Substitutions in a minibinder against a CRP-like cAMP-binding protein

The target was a CRP-like cAMP-binding protein from Hoyosella.

Target sequence: MPLRPDDVDALAARIQARSYDFAERIFTGGEASAGVWIVKSGRVELTVGSGKRRVVVQILRGGDVDGDVQHFLGHPMPYSAHALGDATLLFLGVRDFEDLLSRHPTVARRWLQTVAQRVATSQDRIIGLLGCGMVEQVARMLIDEAVDGVVELPQKTLAAMLGVQRQSLNRVLKKFERAGFVRVRYSAVDILNMHGLAAAVTA

Starting binder sequence: GLSDRDRLADLLERYRDSGARAELRDFIAALEDEDVERARAVVDRIEDPEAREIFERVLERFERADPDGRDIIVDFLLSELD

Computed backbone of the complex, before any changes:
Amino acid sequence: MPLRPDDVDALAARIQARSYDFAERIFTGGEASAGVWIVKSGRVELTVGSGKRRVVVQILRGGDVDGDVQHFLGHPMPYSAHALGDATLLFLGVRDFEDLLSRHPTVARRWLQTVAQRVATSQDRIIGLLGCGMVEQVARMLIDEAVDGVVELPQKTLAAMLGVQRQSLNRVLKKFERAGFVRVRYSAVDILNMHGLAAAVTA
Amino acid sequence: GLSDRDRLADLLERYRDSGARAELRDFIAALEDEDVERARAVVDRIEDPEAREIFERVLERFERADPDGRDIIVDFLLSELD
């Protein structure tokens, strides 16, 4: 979250809070970035393609930002966004975003750190996809997606994020469950033994 | 209130422990076929008022959703059957 509560208060007249219901579209791939989005609460799924070729690029959570990179580069949005439950996002139009950065160097510095972290996270995911077997890839994803020890995502979404069949993901999840590393629930995976799961990443 | 997704997840956990799994499967099959009338008929057969309300709101959401949003809804429901 590049904005502190005081920053949000100072921008209250310019920041638009937008509420979204489960499965509602937030923005469409191919459109120009009209500004920046900040997830206030809930989850957002970023996808490329459709049907059988649909790929989940990322799940955004509270504090995550999007649209800023595409604005900086003058590129269209490379993916579509949908809410995965009730979600509230903050939207700041391009003009107000540029004004914020120019007038508040400390915010701009924090914003740069947020972008840098997204690059690092993406690089780690690429390394996982290219350099690791299925077991390591699932373990890495569970560690990266966990919030307070819980991954609250459907198995089909998790499989799409890895580019694998749901059946293949399920086999690895059952393996981890038998080992006592995780517990599989409806649309969630509890991490019971983080160290055991992390060891699978390095094995 | 609670999000429709969260209320649905709670109900589906109850359905796993009951004989009502067939109704959930019928609802999902109707949505996969984009057969709103058949899906509504399943909702109308639900006796539990809380469950009926939630499934009705899910159906309304499905009707308004774009194709990707419809896939998200169906994928969620299918994941809850397992």
């Amino acid at each position: 979250m590049p904005l502190r509560p005081d920053d949000v208060d100072a921008l209250a007249a310019r920041i638009q809070a937008r509420s979204y219901d489960f499965a509602e579209r937030i923005f469409t791939g191919g459109e120009a970035s009209a500004g920046v989005w900040i997830v206030k609460s809930g989850r957002v799924e970023l996808t490329v393609g459709s049907g059988k070729r649909r790929v989940v690029v990322q799940i955004l959570r509270g504090g995550d930002v999007d649209g800023d990179v595409q604005h900086f580069l003058g590129h269209p949005m490379p993916y579509s966004a949908h809410a995965l439950g009730d979600a509230t996002l903050l939207f700041l139009g391009v003009r107000d975003f540029e004004d914020l950065l120019s007038r508040h160097p400390t915010v701009a510095r924090r914003w740069l750190q947020t972008v840098a972290q997204r690059v690092a996270t993406s690089q780690d995911r690429i390394i996982g996809l290219l350099g690791c077997g299925m077991v390591e890839q699932v373990a890495r994803m569970l560690i990266d997606e966990a919030v307070d020890g819980v991954v609250e995502l459907p198995q089909k979404t998790l499989a799409a994020m890895l580019g694998v069949q749901r059946q293949s993901l399920n086999r690895v999840l059952k393996k981890f469950e038998r080992a006592g590393f995780v517990r599989v629930r409806y649309s969630a995976v509890d991490i019971l033994n983080m160290h055991g799961l992390a060891a699978a990443v390095t094995a | 209130g609670l999000s429709d997704r969260d209320r649905l997840a709670d109900l589906l956990e109850r359905y796993r422990d009951s004989g009502a799994r067939a109704e959930l499967r019928d609802f999902i099959a109707a949505l996969e076929d984009e057969d709103v009338e058949r899906a509504r008929a399943v909702v109308d057969r639900i006796e539990d008022p809380e469950a009926r309300e939630i499934f009705e709101r899910v159906l309304e959401r499905f009707e308004r959703a774009d194709p990707d949003g419809r896939d998200i809804i169906v994928d969620f429901l299918l994941s809850e059957l397992d």

All structures and effects described here came from computational assessment of the interface, and none was measured experimentally.

1. D75S, in the binder's fifth helix, left predicted binding unchanged. The aspartate had formed salt bridges with target R54 and K156, whereas serine kept only a contact with K156. The charge was apparently dispensable in this setting, and the starting design remained the incumbent.

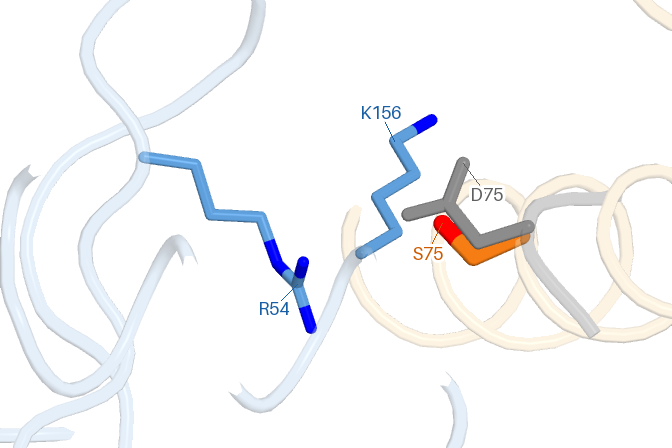
D75S beside target R54 and K156, with the old side chain gray, the new one orange and target residues blue. Here and below, any dashes link polar atoms that lie close in one sampled model; only those that persist from model to model count as bonds in the text.

2. D68A improved predicted binding and became the incumbent. The aspartate, early in the fifth helix, had rested against target H82; alanine only grazed H82, T47, G49 and S50. Binder D71 now met target S50, and binder R61 hydrogen-bonded to the backbone of target F22, although binder contacts with target D86 and F22 loosened elsewhere. Removing a partly buried, unpaired charge may have let the helix settle.

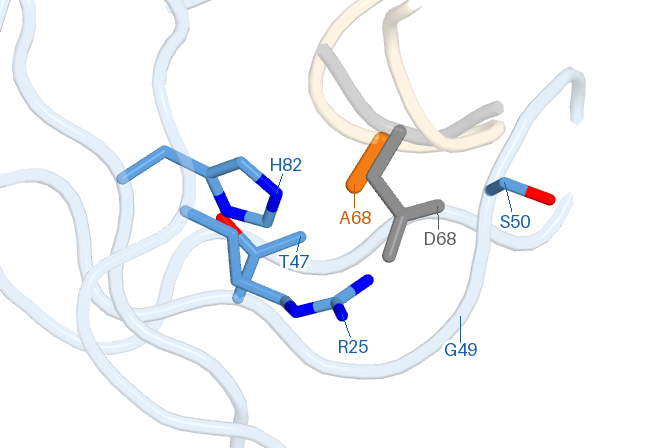
D68A with target R25, T47, G49, S50 and H82.

3. With D71L the modelled interface deteriorated, and the substitution was dropped. Binder D71 had lain against target S50 and R54 and hydrogen-bonded to the backbone of G51. Leucine cannot make that bond and only brushed G51 and R54, suggesting that this target loop prefers a polar partner.

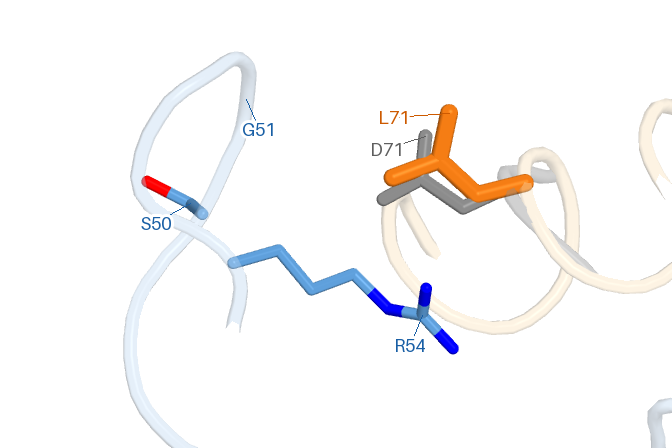
D71L with target S50, G51 and R54.

4. L78D gave a higher predicted affinity and was carried forward. Leucine, further along the fifth helix, had scarcely reached target K156, but aspartate formed salt bridges with both K156 and R166. K156 also exchanged its pairing with binder D75 for one with binder E32. An acid probably suited this basic patch better than a hydrocarbon side chain.

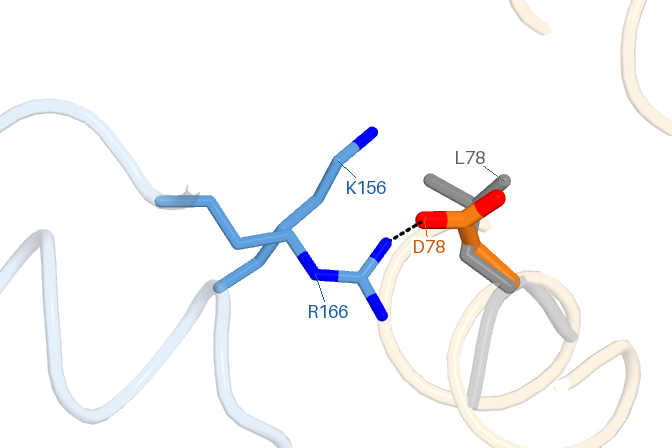
L78D with target K156 and R166.

5. G69Y ranked far worse and was discarded. Binder G69 had sat in slight contact with target A23 and H82, and the tyrosine mutant could not be placed reliably on the target. Its contacts are therefore unknown, but there was probably no room for a ring where the helix approached so closely.

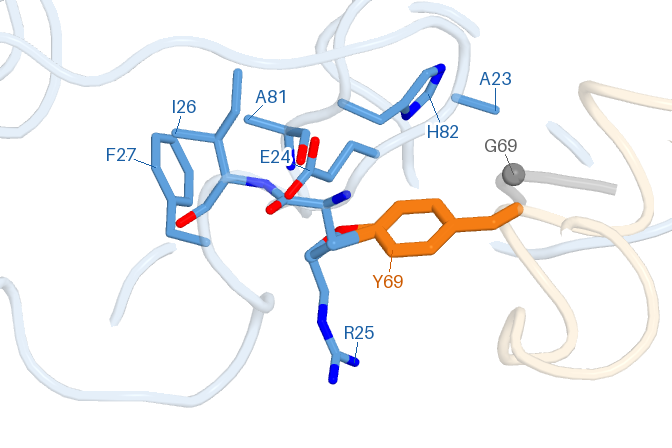
G69Y with target A23, E24, R25, I26, F27, A81 and H82.

6. R61K, in the fourth helix, made no appreciable difference to predicted binding, so the incumbent stood. Arginine had leaned on target F22 and hydrogen-bonded to its backbone; lysine instead formed a salt bridge with target D21. Either basic residue seemed able to find a partner on this loop.

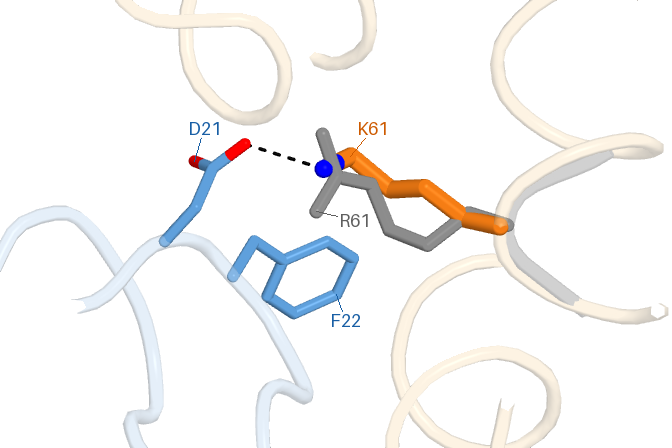
R61K with target D21 and F22.

7. E32I, in the second helix, ranked level with the incumbent and was not kept. The salt bridge to target K156 disappeared, and isoleucine found no lasting partner. Meanwhile, backbone-mediated hydrogen bonds appeared from binder F76 and L77 to target Y186, and from binder S79 to target S187. Either these compensated or the bridge had contributed little.

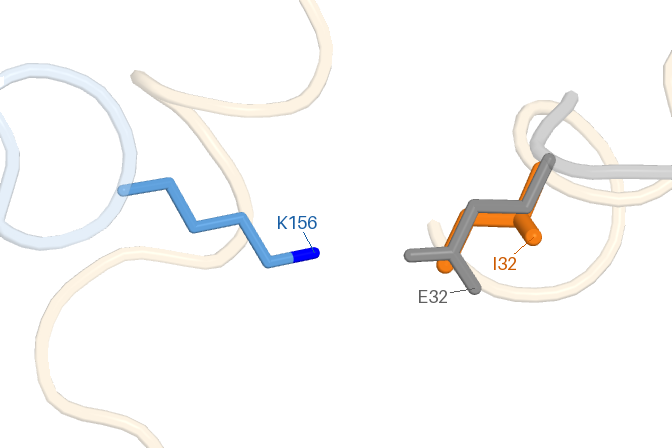
E32I with target K156.

8. Predicted affinity was unchanged by S79Q, which was set aside. Serine, late in the fifth helix, had touched target P154 and S187 and hydrogen-bonded to S187. Glutamine lay against Y186 and S187 without that bond, while the backbones of binder F76 and L77 bonded to target Y186, in what looked like an even exchange.

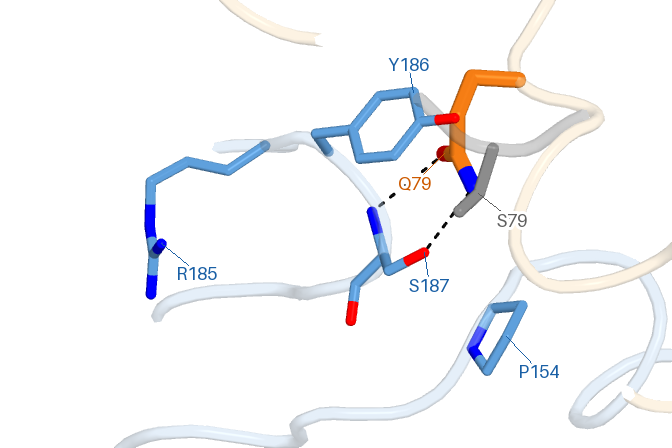
S79Q with target P154, R185, Y186 and S187.

9. The reversion A68D was a poorer predicted binder, so alanine stayed. Aspartate again pressed against target H82, while binder D71 lost target S50 and binder D75 lost target P154 and T157. This agreed with the second mutant and suggested that aspartate here disturbed the seating of residues further along the helix.

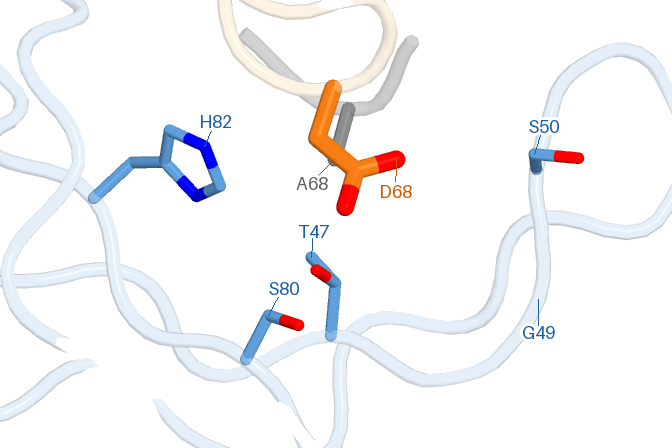
A68D with target T47, G49, S50, S80 and H82.

10. D82E, at the binder's C terminus, had no clear effect on predicted binding and was not adopted. Glutamate preserved the salt bridge with target R166 and lay against that side chain, but the backbone hydrogen bond to target Y186 was lost. The chain end evidently accommodated either length of acid.

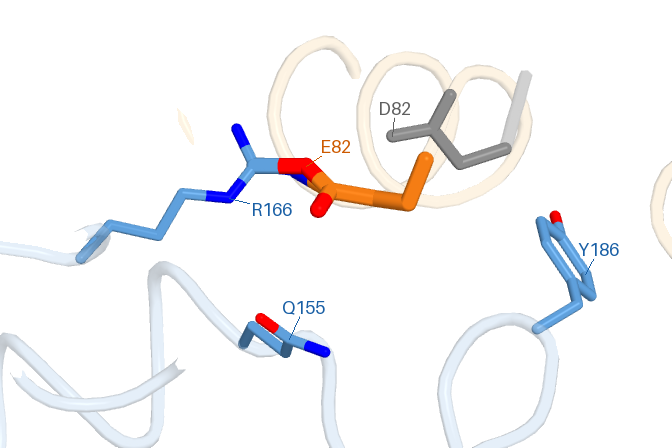
D82E with target Q155, R166 and Y186.

11. I72Y sharply reduced predicted binding and was rejected. Isoleucine, in the fifth helix, had nestled among target F22, A23, E45, H82 and L84. Tyrosine kept most of these, lost E45, reached P154 and hydrogen-bonded to the backbone of L84. However, binder D66 lost its hold on target H82, and binder S79 its close fit against target S187. The larger ring probably displaced its neighbours, at a cost its own new contacts could not repay.

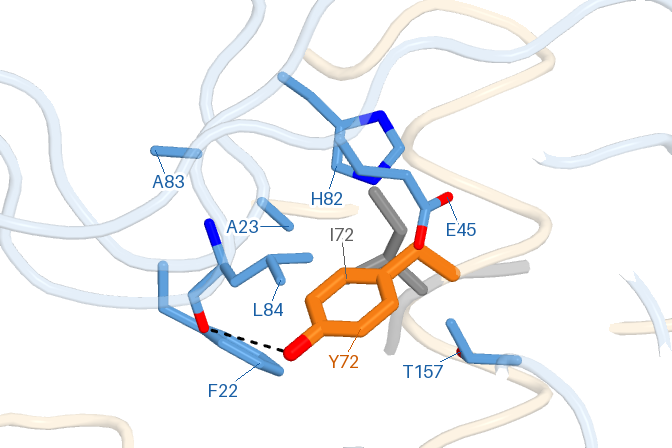
I72Y with target F22, A23, E45, H82, A83, L84 and T157.

12. S79W left the modelled interface about as good as before, and serine was retained. Tryptophan gave up the contacts with target P154 and S187 to rest on Y186, which also gained a hydrogen bond with the backbone of binder F76. Together with the glutamine result, this suggested a position with room to spare.

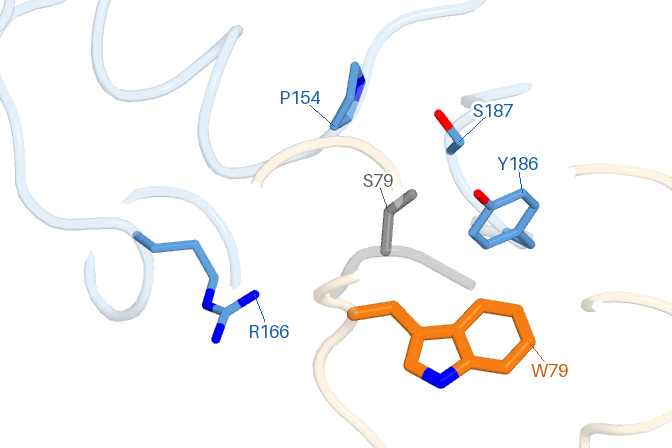
S79W with target P154, R166, Y186 and S187.

13. D75E lowered predicted affinity and went no further. Glutamate retained the salt bridge with target R54, the contact with K156 and the hydrogen bond to T157, but no longer touched P154. Binder S79 also eased away from target S187. Since serine had been tolerated here, albeit in the starting design, the extra length was the likely problem.

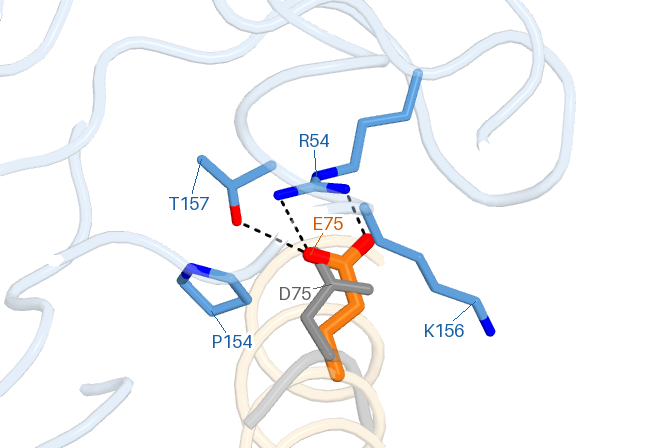
D75E with target R54, P154, K156 and T157.

14. For E80R, near the end of the fifth helix, predicted binding was unchanged and the incumbent was kept. Glutamate had hydrogen-bonded to target S187, whereas arginine only skimmed Y186 and S187. Neither that bond nor the sign of the charge appeared to matter much.

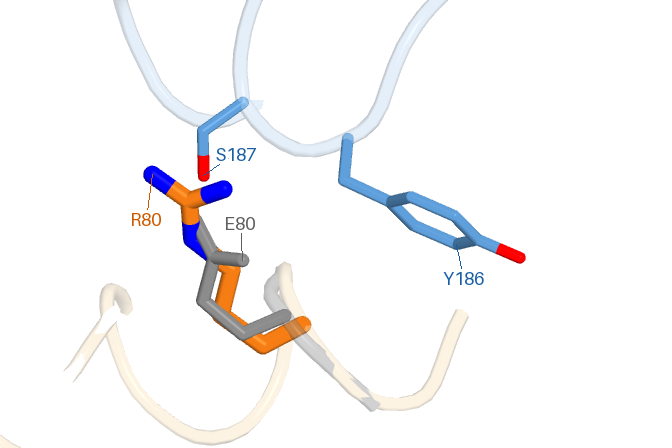
E80R with target Y186 and S187.

15. D82N was a better predicted binder and replaced the incumbent. Asparagine gave up the salt bridge with target R166 and the backbone bond to Y186, keeping only marginal contact with each, and binder D78 lost its bridge to target K156. In return, the backbones of binder S79 and target S187 formed a hydrogen bond. The contacts do not readily explain the gain, though having less negative charge crowded near binder D78 may have helped.

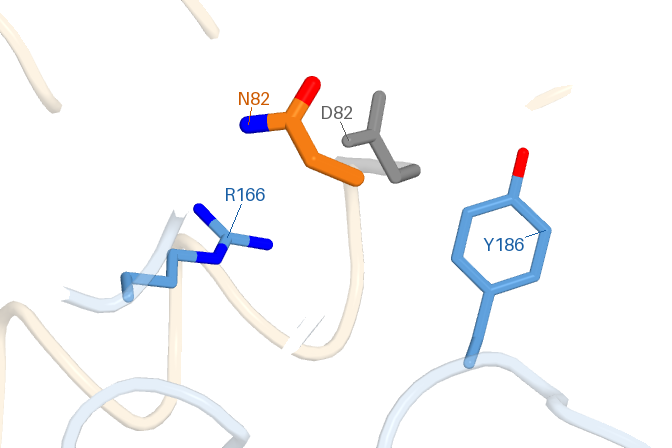
D82N with target R166 and Y186.

16. The modelled interface improved with L24V, and this substitution was kept. Neither leucine nor valine at this position in the second helix made persistent contact with the target. The contacts thus offer no explanation; a small adjustment in the binder's own packing is one possibility.

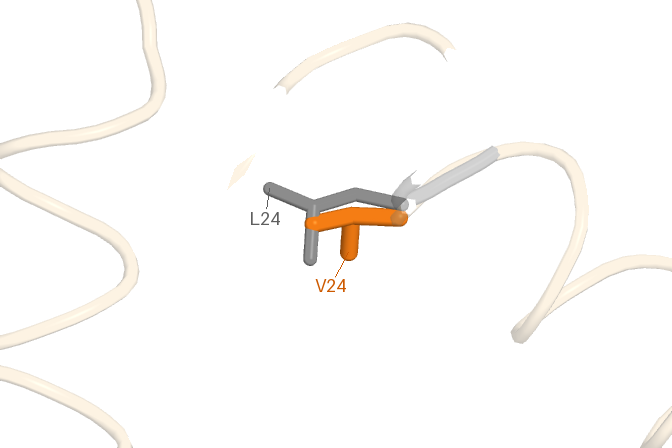
L24V, with no target residue near enough to be drawn.

17. R16Y, in the first helix, greatly reduced predicted binding and was not retained. Both arginine and tyrosine lay against target Y186. In the mutant, binder S79 lost backbone-mediated hydrogen bonds to target S187, and binder E80 lost its bond there too. Binder F76 and S79 engaged target Y186, and binder D78 regained target K156. The ring may have shifted the binder on this loop, although these exchanges hardly account for so large a loss.

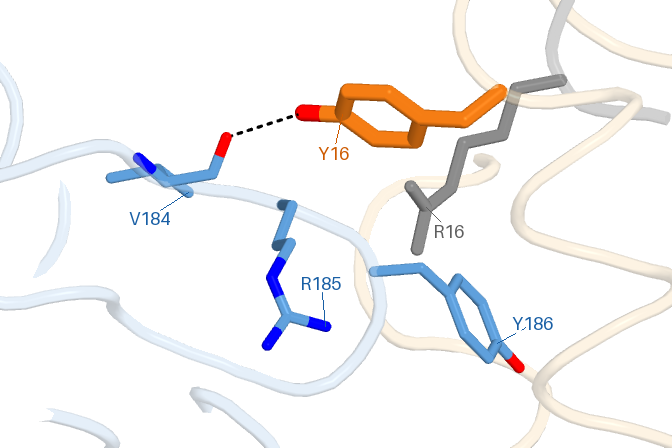
R16Y with target V184, R185 and Y186, the old binder superposed on the new pose.

The best design was the last incumbent, carrying L24V, D68A, L78D and D82N. It ranked far better than the starting design, and its interface was modelled with confidence.

Final binder sequence: GLSDRDRLADLLERYRDSGARAEVRDFIAALEDEDVERARAVVDRIEDPEAREIFERVLERFERADPAGRDIIVDFLDSELN

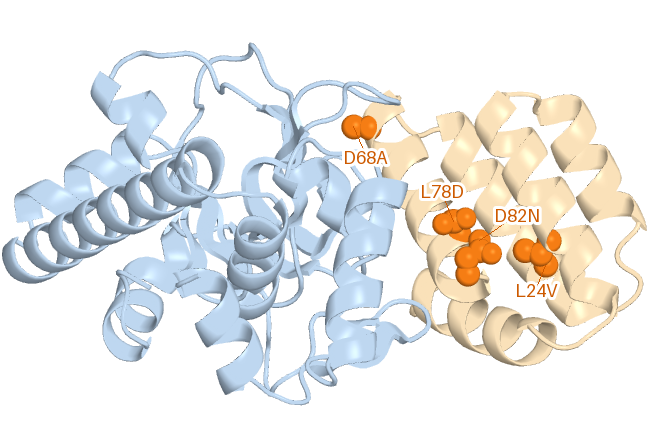
The whole final complex, with the target pale blue, the binder pale orange and side chains that differ from the start as orange spheres.

The predictions favored a binder whose fifth helix lay close against the target. At its centre, binder I72, I73 and F76 covered target F22, with I72 also reaching A23, E45, H82 and L84. Only I72 of these was varied, and the compact aliphatic side chain was much preferred to tyrosine. Nearby, the models favored small, uncharged residues facing target H82: alanine over aspartate at binder position 68, and glycine over tyrosine at 69.

Around this centre the models favored short polar side chains: binder D71 for the target's S50–G51 loop, D75 or perhaps serine beside target R54 and T157, and D78 opposite target R166. Binder R5, R61 and D66 made further contacts with target L84, D21 and R25 respectively, and lysine served equally at 61. Arginine was strongly preferred to tyrosine at binder position 16, against target Y186. Binder positions 32, 79 and 80 tolerated the changes tried, while asparagine at 82 and valine at 24 were favored for less evident reasons.

The substitutions to avoid, on these predictions, were bulky rings at binder positions 16, 69 and 72, an acid at 68, a hydrophobic residue at 71 and a longer acid at 75. Salt bridges alone were an unreliable guide, since several were lost with no predicted penalty.